# Substitutions in a Minibinder against a Prevotellaceae S24 Family Peptidase

Target, an S24 family peptidase from Prevotellaceae: MQFNIDAKWLLTGEGAMIQETDNNNAPTSNRSVEIARQVPHGSSEGIPLIPLDAVAGFPAESGGGVRLEDCERYVIPEFENKGANFLIRVSGDSMVPLYYSGDLLACRKITDIRFFQWGTIYVLETSQGVIVKRVQESLDHADSILCVSENSSVHHPFLLPRDDIRSLSIIVGLVRLV

Starting binder: GRIEIELNPDYDPDIPPFYYPADASIEEKIAAAIQRLRRLIDIYRNNPDVDREVARRRIRQVIDYIIMLLRRQ

A model of the two together, with the target as the first chain:
């Protein structure tokens, strides 16, 4: 239940559905539209799922954080064509009803963290962890951003200092088991 | 069960993010927002690949932002 991937593809196993080994050579010229498939660690194919509940956090230059070669990887052509470079799994209910726990969010990392489209949902790597929030400008606290949950009756807004933002990513789309 | 893929309805790779200077004055923010609005209108009119509904929503958001800033002067 870790992923919102077509369970038939995961279980019945054309080559794309098999955990990749050096011997996974089965060609798949799939005439049906390929939505998503998992590939093995170390593959050059696909985009990595970054585990956000791990103590390690996002990969870091200091050798802390999650190593990309150790991440599960997924080939999701529609999101790759739109620039997605990693996946995260939604945990908790702060973004309900837009995102539910278990959703995979396909993300594109922003290289210049000075750029915001106010009112947009971002994935923010902070000193306290990775969060998913709708970001608003705070005119009264220009050195901070206002982080707003979609489930706002339960999760109240808070200010986040701009200098606590380690990385900023936008959401290209999601994968959900229906 | 089945899986579904949903694109973010607020995302279009042909609509670049906009820089809003954090330490700018209200007047400077208005000027930047007007430049953003001109850019978005140009994209809406002239880029056949842009999602027109995303672009329209961004245009609306920038207009509302300008109005909010004007009220704070």
């Amino acid at each position: 239940m870790q992923f919102n991937i077509d369970a038939k593809w995961l279980l019945t196993g054309e080559g794309a559905m098999i955990q990749e080994t050096d011997n996974n050579n089965a060609p798949t010229s799939n005439r049906s539209v390929e939505i998503a498939r998992q590939v093995p660690h170390g593959s050059s194919e696909g985009i990595p799922l970054i585990p956000l509940d791990a103590v390690a956090g996002f990969p870091a230059e200091s050798g802390g954080g999650v190593r990309l070669e150790d991440c599960e990887r997924y080939v999701i052509p529609e999101f790759e064509n739109k620039g997605a470079n990693f996946l995260i799994r939604v945990s908790g209910d702060s973004m309900v009803p837009l995102y539910y726990s278990g959703d995979l969010l396909a993300c594109r990392k922003i290289t210049d963290i000075r750029f915001f489209q106010w009112g947009t949902i971002y994935v923010l790597e902070t000193s306290q962890g990775v969060i998913v929030k709708r970001v608003q400008e705070s005119l009264d606290h220009a050195d901070s951003i206002l982080c707003v949950s979609e489930n706002s009756s339960v999760h109240h807004p808070f200010l986040l200092p701009r200098d606590d933002i380690r990385s900023l990513s936008i959401i290209v789309g999601l994968v959900r088991l229906v | 069960g089945r899986i579904e893929i949903e694109l973010n309805p607020d995302y279009d790779p042909d609509i670049p993010p906009f820089y809003y200077p954090a330490d700018a004055s209200i007047e400077e923010k208005i000027a930047a927002a007007i430049q953003r609005l001109r850019r978005l209108i140009d994209i809406y009119r002239n880029n056949p690949d842009v999602d027109r509904e995303v672009a329209r929503r961004r245009i609306r958001q920038v207009i509302d932002y300008i109005i909010m800033l004007l009220r704070r002067q």

Every structure and every verdict here is computed; no binding has been measured.

## 1. L7N with F18N

The starting binder is the first reference, meaning the best design so far. L7 sits in the loop after the binder's first strand and packs against the target's E78, F79 and K82. F18, further along that loop, only grazes the target's F115, F116 and Q117. Both become asparagine.

The L7N and F18N variant binds the target worse, probably, and by a wide margin. The reference stays. The model is too unsure of this complex for its contacts to be read. Asparagine is polar, so a loss of greasy surface may contribute, but the pair cannot be separated.

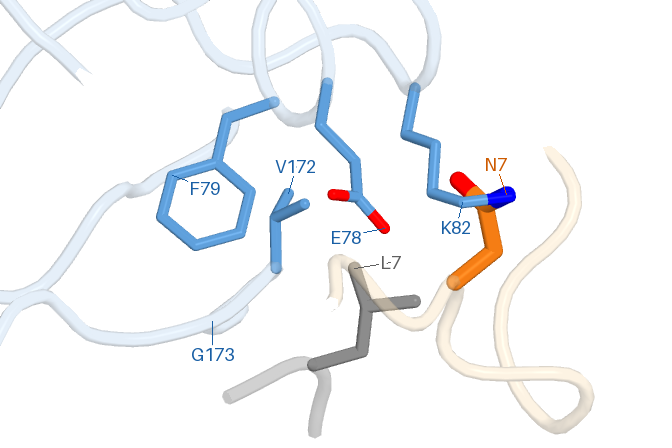
L7N near the target's E78, F79 and K82, with the old side chain in gray, the new one in orange and target residues in blue. The close-ups each come from a single predicted structure, whose polar contacts are dashed; only those that persist from model to model count as bonds in the text.

## 2. N8F with F18W

N8 follows L7 in the loop. Its side chain hydrogen-bonds to the backbone of the target's I171, while its own backbone pairs with V172. Here it becomes phenylalanine, and the lightly touching F18 becomes tryptophan.

The N8F and F18W form of the binder is predicted to grip the target far less tightly, so the reference is unchanged. Again no trustworthy contacts emerge. Phenylalanine's side chain cannot hydrogen-bond as asparagine's does, which may matter, though F18W could share the blame.

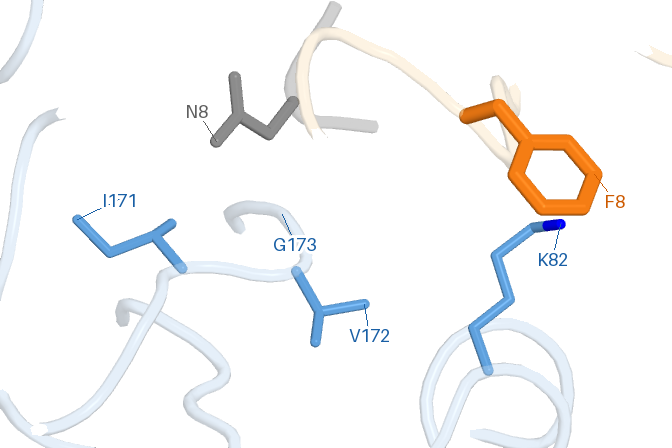
N8F beside the target's I171 and V172.

## 3. Y11M

Y11, also in the loop, packs on the target's K82, I170 and V172. Its side chain hydrogen-bonds to the backbone of K82 and to R108. Methionine replaces it.

Against the reference, Y11M is predicted to leave a poorer binder, and it is not kept. The new contacts cannot be read with confidence. Methionine is greasy but has no hydroxyl, so the lost hydrogen bonds are a plausible cause.

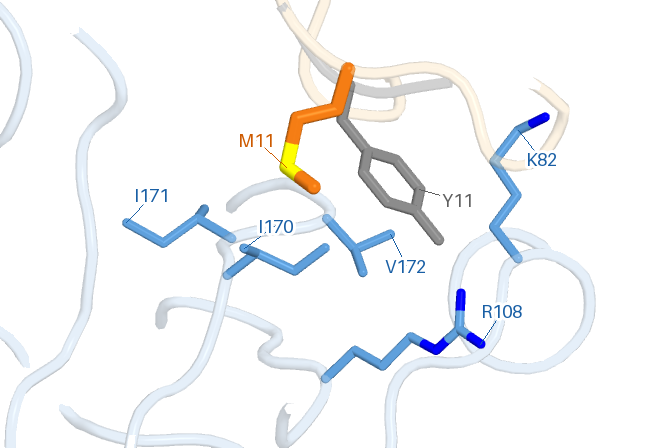
Y11M near the target's K82, R108, I170 and V172.

## 4. A22H

A22 lies late in the loop, before the first helix, and packs on the target's R162. Histidine takes its place.

Swapped into the reference, A22H is predicted to boost binding, and it becomes part of the new reference. H22 still packs on R162. Elsewhere, the binder's Y44 now packs on the target's M17 and R45 on I18, while R58 loses its hydrogen bond to Q117. Histidine's larger side chain may simply offer more surface than alanine's.

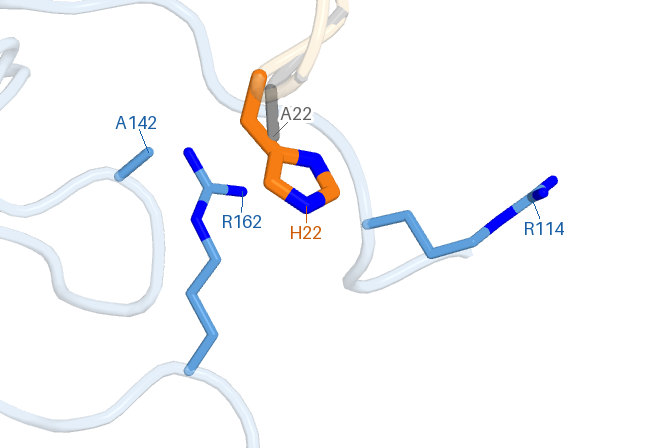
A22H beside the target's R162, with R114 and A142 nearby.

## 5. Y19L with R36G

Y19, in the loop, packs on the target's F115. R36, on the first helix, only brushes Q117. They become leucine and glycine.

The Y19L and R36G variant binds the target about equally, probably, and the reference is retained. L19 packs on F115 and F116, while G36 has no steady contact. The binder also shifts: Y20 gains a backbone pairing with F116, but I41, Y44 and R45 leave the target's F3, M17 and I18. Gains and losses may roughly cancel.

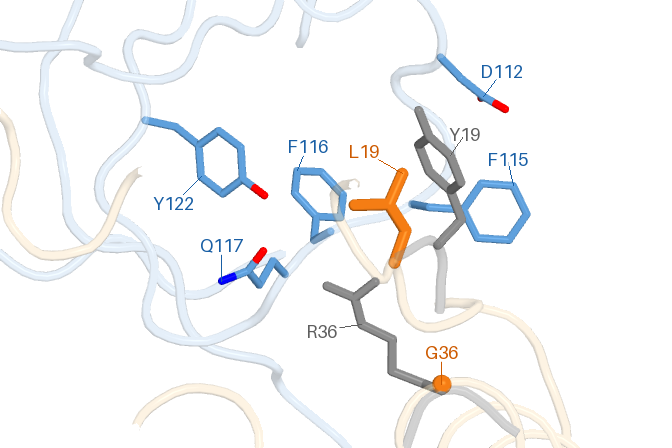
Y19L and R36G near the target's F115, F116 and Q117.

## 6. R2A with Y11H

R2, on the first strand, pairs backbone to backbone with the target's V178. It becomes alanine. Y11, with its packing and its hydrogen bonds to K82 and R108, becomes histidine.

The R2A and Y11H form is predicted to grip the target far less tightly, so the reference stands. Its contacts cannot be read reliably. Histidine keeps an aromatic ring but, like methionine, lacks tyrosine's hydroxyl. That may hurt here too, though R2A is not ruled out.

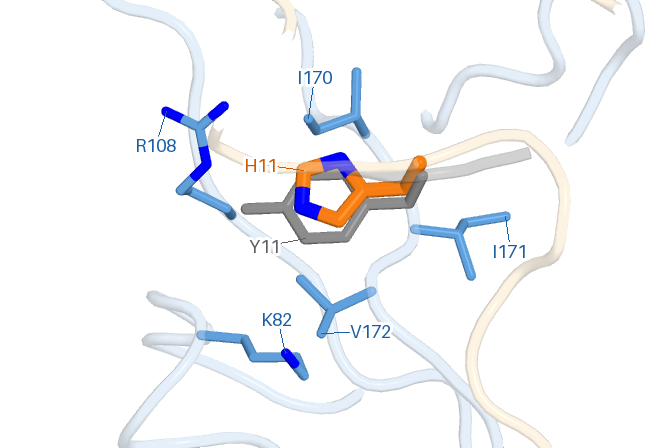
Y11H near the target's K82, R108, I170 and V172.

## 7. K29M

K29, on the first helix, forms a salt bridge with the target's E137. Methionine has a side chain of similar length but no charge.

Against the reference, K29M is predicted to leave a much poorer binder, and it is dropped. No dependable contacts can be described. The likely reason is the lost positive charge opposite E137.

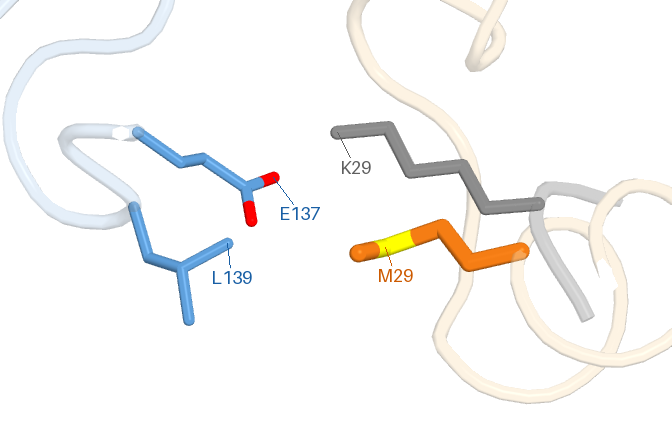
K29M near the target's E137 and L139.

## 8. Y65R

Y65, on the second helix, packs on the target's W118 and E137 and hydrogen-bonds to E137. Arginine swaps the aromatic ring for a positive charge.

Swapped into the reference, Y65R is predicted to impair binding, and it is not carried forward. R65 still packs on both residues and even gains a salt bridge with E137. However, the binder's Y20 moves off W118 onto E137, and R58 stops packing on Q117. The new charge may not repay the loss of aromatic contact around W118.

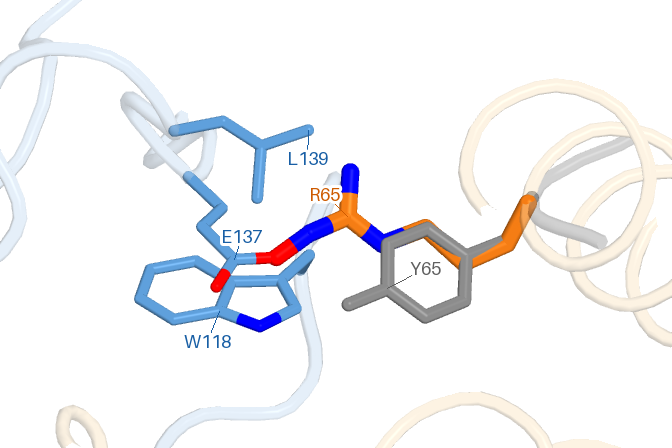
Y65R beside the target's W118 and E137, with L139 nearby.

## 9. R2E with L37F

R2 still pairs through its backbone with the target's V178. L37, on the first helix, barely reaches F3. They become glutamate and phenylalanine.

The R2E and L37F variant binds the target about equally, probably, and the reference does not change. E2 keeps the backbone pairing, which does not depend directly on the side chain. F37 packs on the target's F3 and I5, and H22 gains a hydrogen bond to D143, while R45 leaves I18. Why the added contacts bring no predicted gain is unclear.

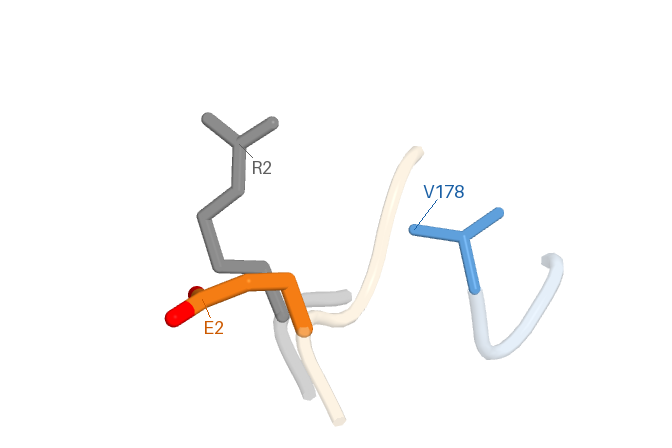
R2E beside the target's V178.

## 10. E6D

E6, near the end of the first strand, pairs backbone to backbone with the target's L174 and packs on it. Aspartate keeps the negative charge on a shorter side chain.

The E6D form is predicted to grip the target less tightly, so E6 remains in the reference. D6 keeps both contacts with L174 and adds a side-chain hydrogen bond to the backbone of M1. The contacts therefore do not explain the decline.

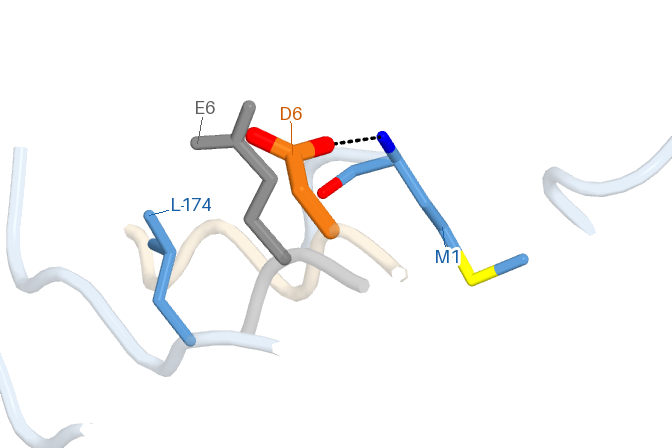
E6D near the target's M1 and L174.

## 11. F18M

F18 is now changed alone. It lightly touches the target's F116 and Q117, and methionine replaces its ring with a flexible, greasy chain.

Against the reference, F18M is predicted to leave a much poorer binder, and it is rejected. The complex is not modelled confidently enough to show why. Such slight contacts make the size of the drop surprising; the ring may matter more than they suggest.

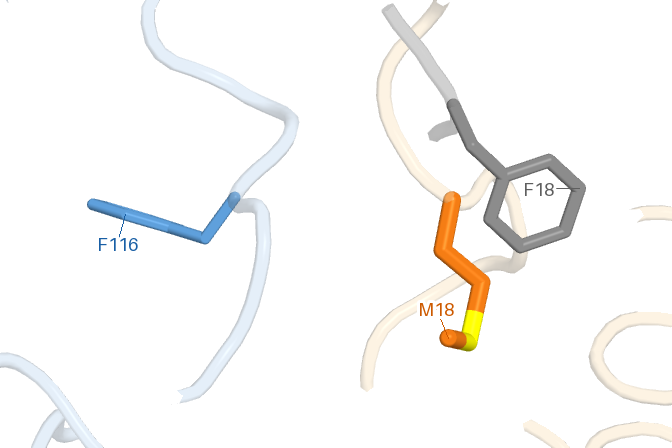
F18M near the target's F116.

## 12. I3L

I3, on the first strand, lightly touches the target's A36, V175, R176 and L177. Leucine is the same size and equally greasy, but branches at a different point.

Swapped into the reference, I3L is predicted to boost binding, and it joins A22H in the new reference. L3 packs on A36, Y74, V175 and L177. The different shape probably suits this greasy patch better.

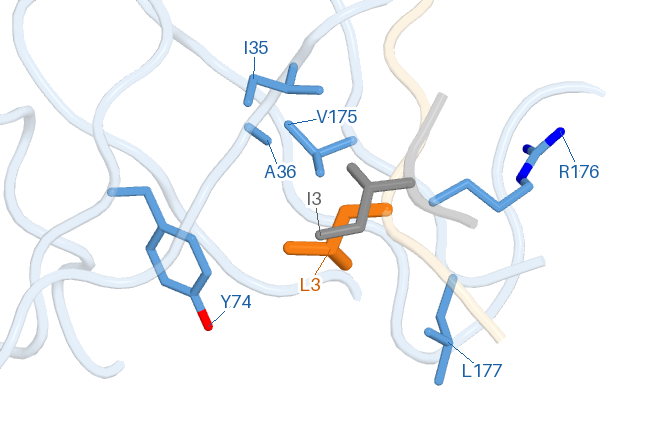
I3L among the target's A36, Y74, V175 and L177.

## 13. P17W with I41V

P17, in the loop, packs on the target's F115. I41, on the first helix, packs on F3 and I5. They become tryptophan and the smaller valine.

The P17W and I41V variant binds the target worse, probably, and the reference holds. W17 packs on Q117 and I170 instead, while V41 has no steady contact. Y44 also loses W9, and R45 loses M17. Valine may be too short to reach F3 and I5, but the pair leaves the share of each change open.

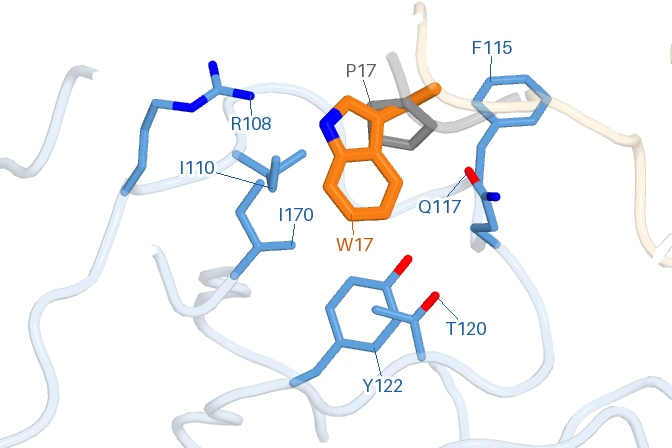
P17W near the target's F115, Q117 and I170.

## 14. E6I

E6 is tested again, still paired with and packed on the target's L174. Isoleucine removes the charge and adds a greasy, branched side chain.

The E6I form is predicted to grip the target less tightly, so glutamate stays. I6 keeps its contacts with L174 and also packs on R176. Elsewhere, L3 leaves Y74, P17 leaves F115 and Y19 leaves R114. Those losses may contribute, but charge alone cannot explain position 6, since aspartate kept it and also fell short.

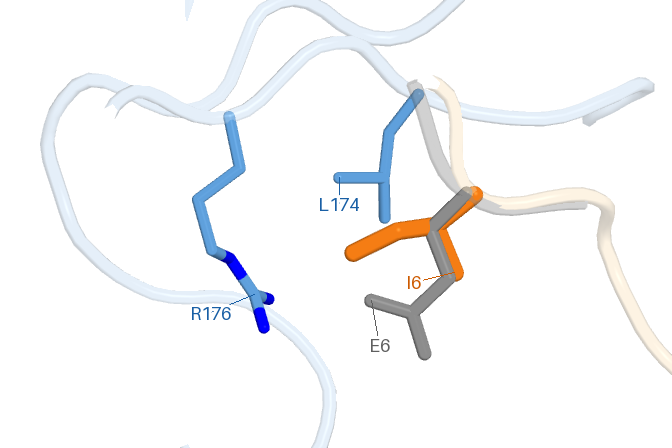
E6I near the target's L174 and R176.

## 15. E4V with L7P

E4, mid-strand, pairs backbone to backbone with the target's R176 and packs on V178. L7 packs on E78, F79 and K82. They become valine and proline.

Against the reference, E4V and L7P together are predicted to leave a better binder, and both are carried forward with A22H and I3L. V4 keeps the pairing and packs on V33 and V178; P7 barely touches L174. The binder shifts, with L3 and I5 gaining backbone pairings to A36 and E34. N8 loses its pairing with V172, and Y11 loses its contacts with K82. Greasy valine plausibly suits V33 and V178, but the two changes are not isolated.

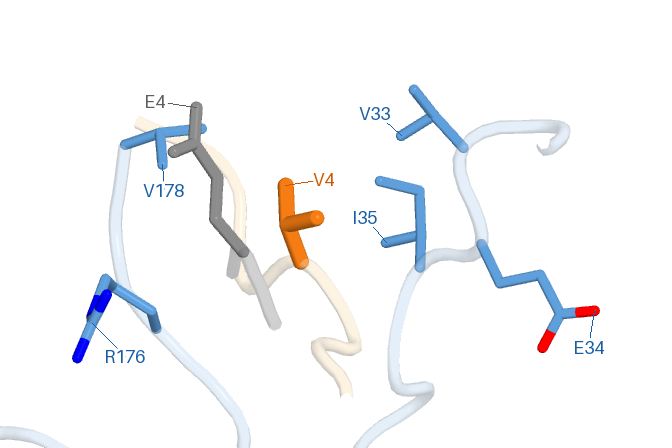
E4V near the target's V33, R176 and V178.

## 16. R72H

R72, near the end of the second helix, packs on the target's L139 and forms a salt bridge with D140. Histidine is shorter and less reliably charged.

Swapped into the reference, R72H is not predicted to alter binding noticeably, and R72 is kept. H72 still packs on L139 and hydrogen-bonds to D140, though I59 no longer packs on W9. The retained contacts may be enough to hold this edge.

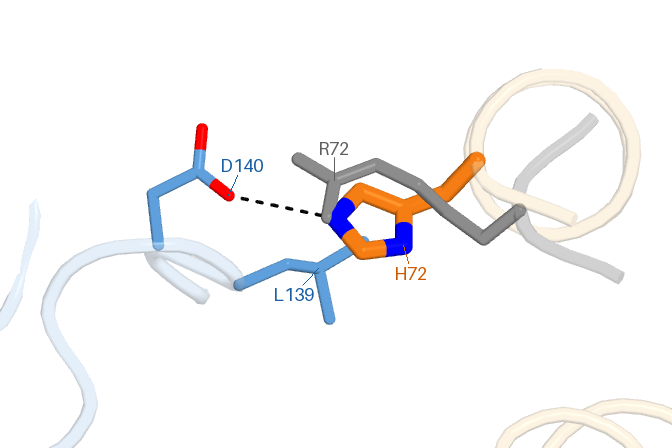
R72H beside the target's L139 and D140.

## 17. F18L

F18 now hydrogen-bonds through its backbone to the target's Q117. Leucine keeps the greasy character but removes the ring.

The F18L variant binds the target worse, probably, and by a wide margin, so the reference remains. L18 only grazes F116, Q117 and W118. Y19 leaves F116, and R52 loses its salt bridge with E20. Losing the ring may unsettle this loop, though that is only an inference.

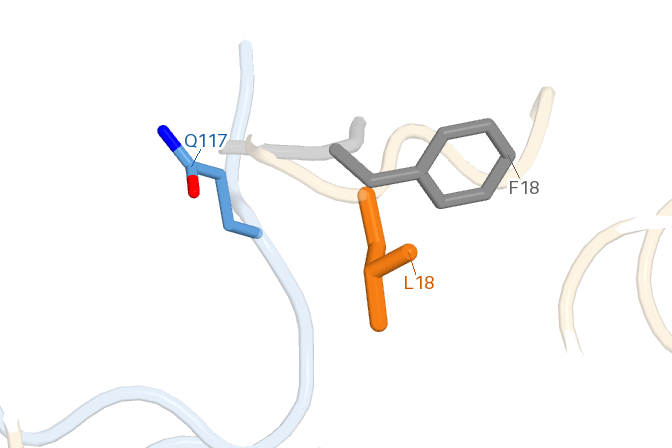
F18L near the target's Q117.

## The final design

The overall best is the reference from step 15, carrying I3L, E4V, L7P and A22H. It is predicted to bind far better than the starting binder.

Final binder: GRLVIEPNPDYDPDIPPFYYPHDASIEEKIAAAIQRLRRLIDIYRNNPDVDREVARRRIRQVIDYIIMLLRRQ

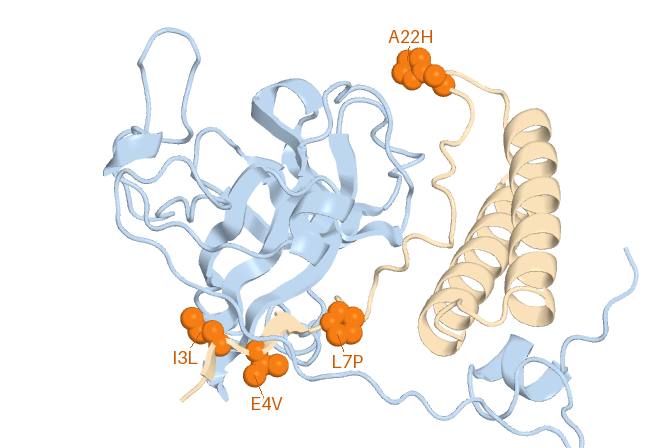
The whole final complex, with the target in pale blue, the binder in pale orange and the side chains that differ from the start as orange spheres.

## What this target wants from a binder

The predictions favor a first strand that pairs with the target's edge around L174, R176 and V178 and turns greasy side chains toward it. Leucine suits position 3. Valine at position 4 fits the same picture, but arrived with L7P. Glutamate is favored at position 6, where both aspartate and isoleucine do worse for reasons the contacts leave open.

In the loop, phenylalanine at position 18 looks hard to replace: methionine and leucine each fail badly alone in the predictions. Tyrosine is the safer choice at position 11, although its hydrogen bond to K82 is gone from the final model, so that bond cannot be its whole value. Asparagine at position 8 still bonds to the backbone of I171, but its one replacement was tested alongside F18W. Histidine is favored over alanine at position 22.

On the helices, K29 should keep its positive charge facing E137, and Y65 its aromatic ring by W118. I41 fills a greasy spot at F3 and I5, though its trimming was tested only with P17W. Position 72 is more forgiving, as histidine does about as well as arginine.

What to avoid, then, is removing the charge at 29, replacing the rings at 18 or 65, or assuming that an extra contact means a better binder. Y65R and E6D both gain polar contacts and are still predicted to be worse.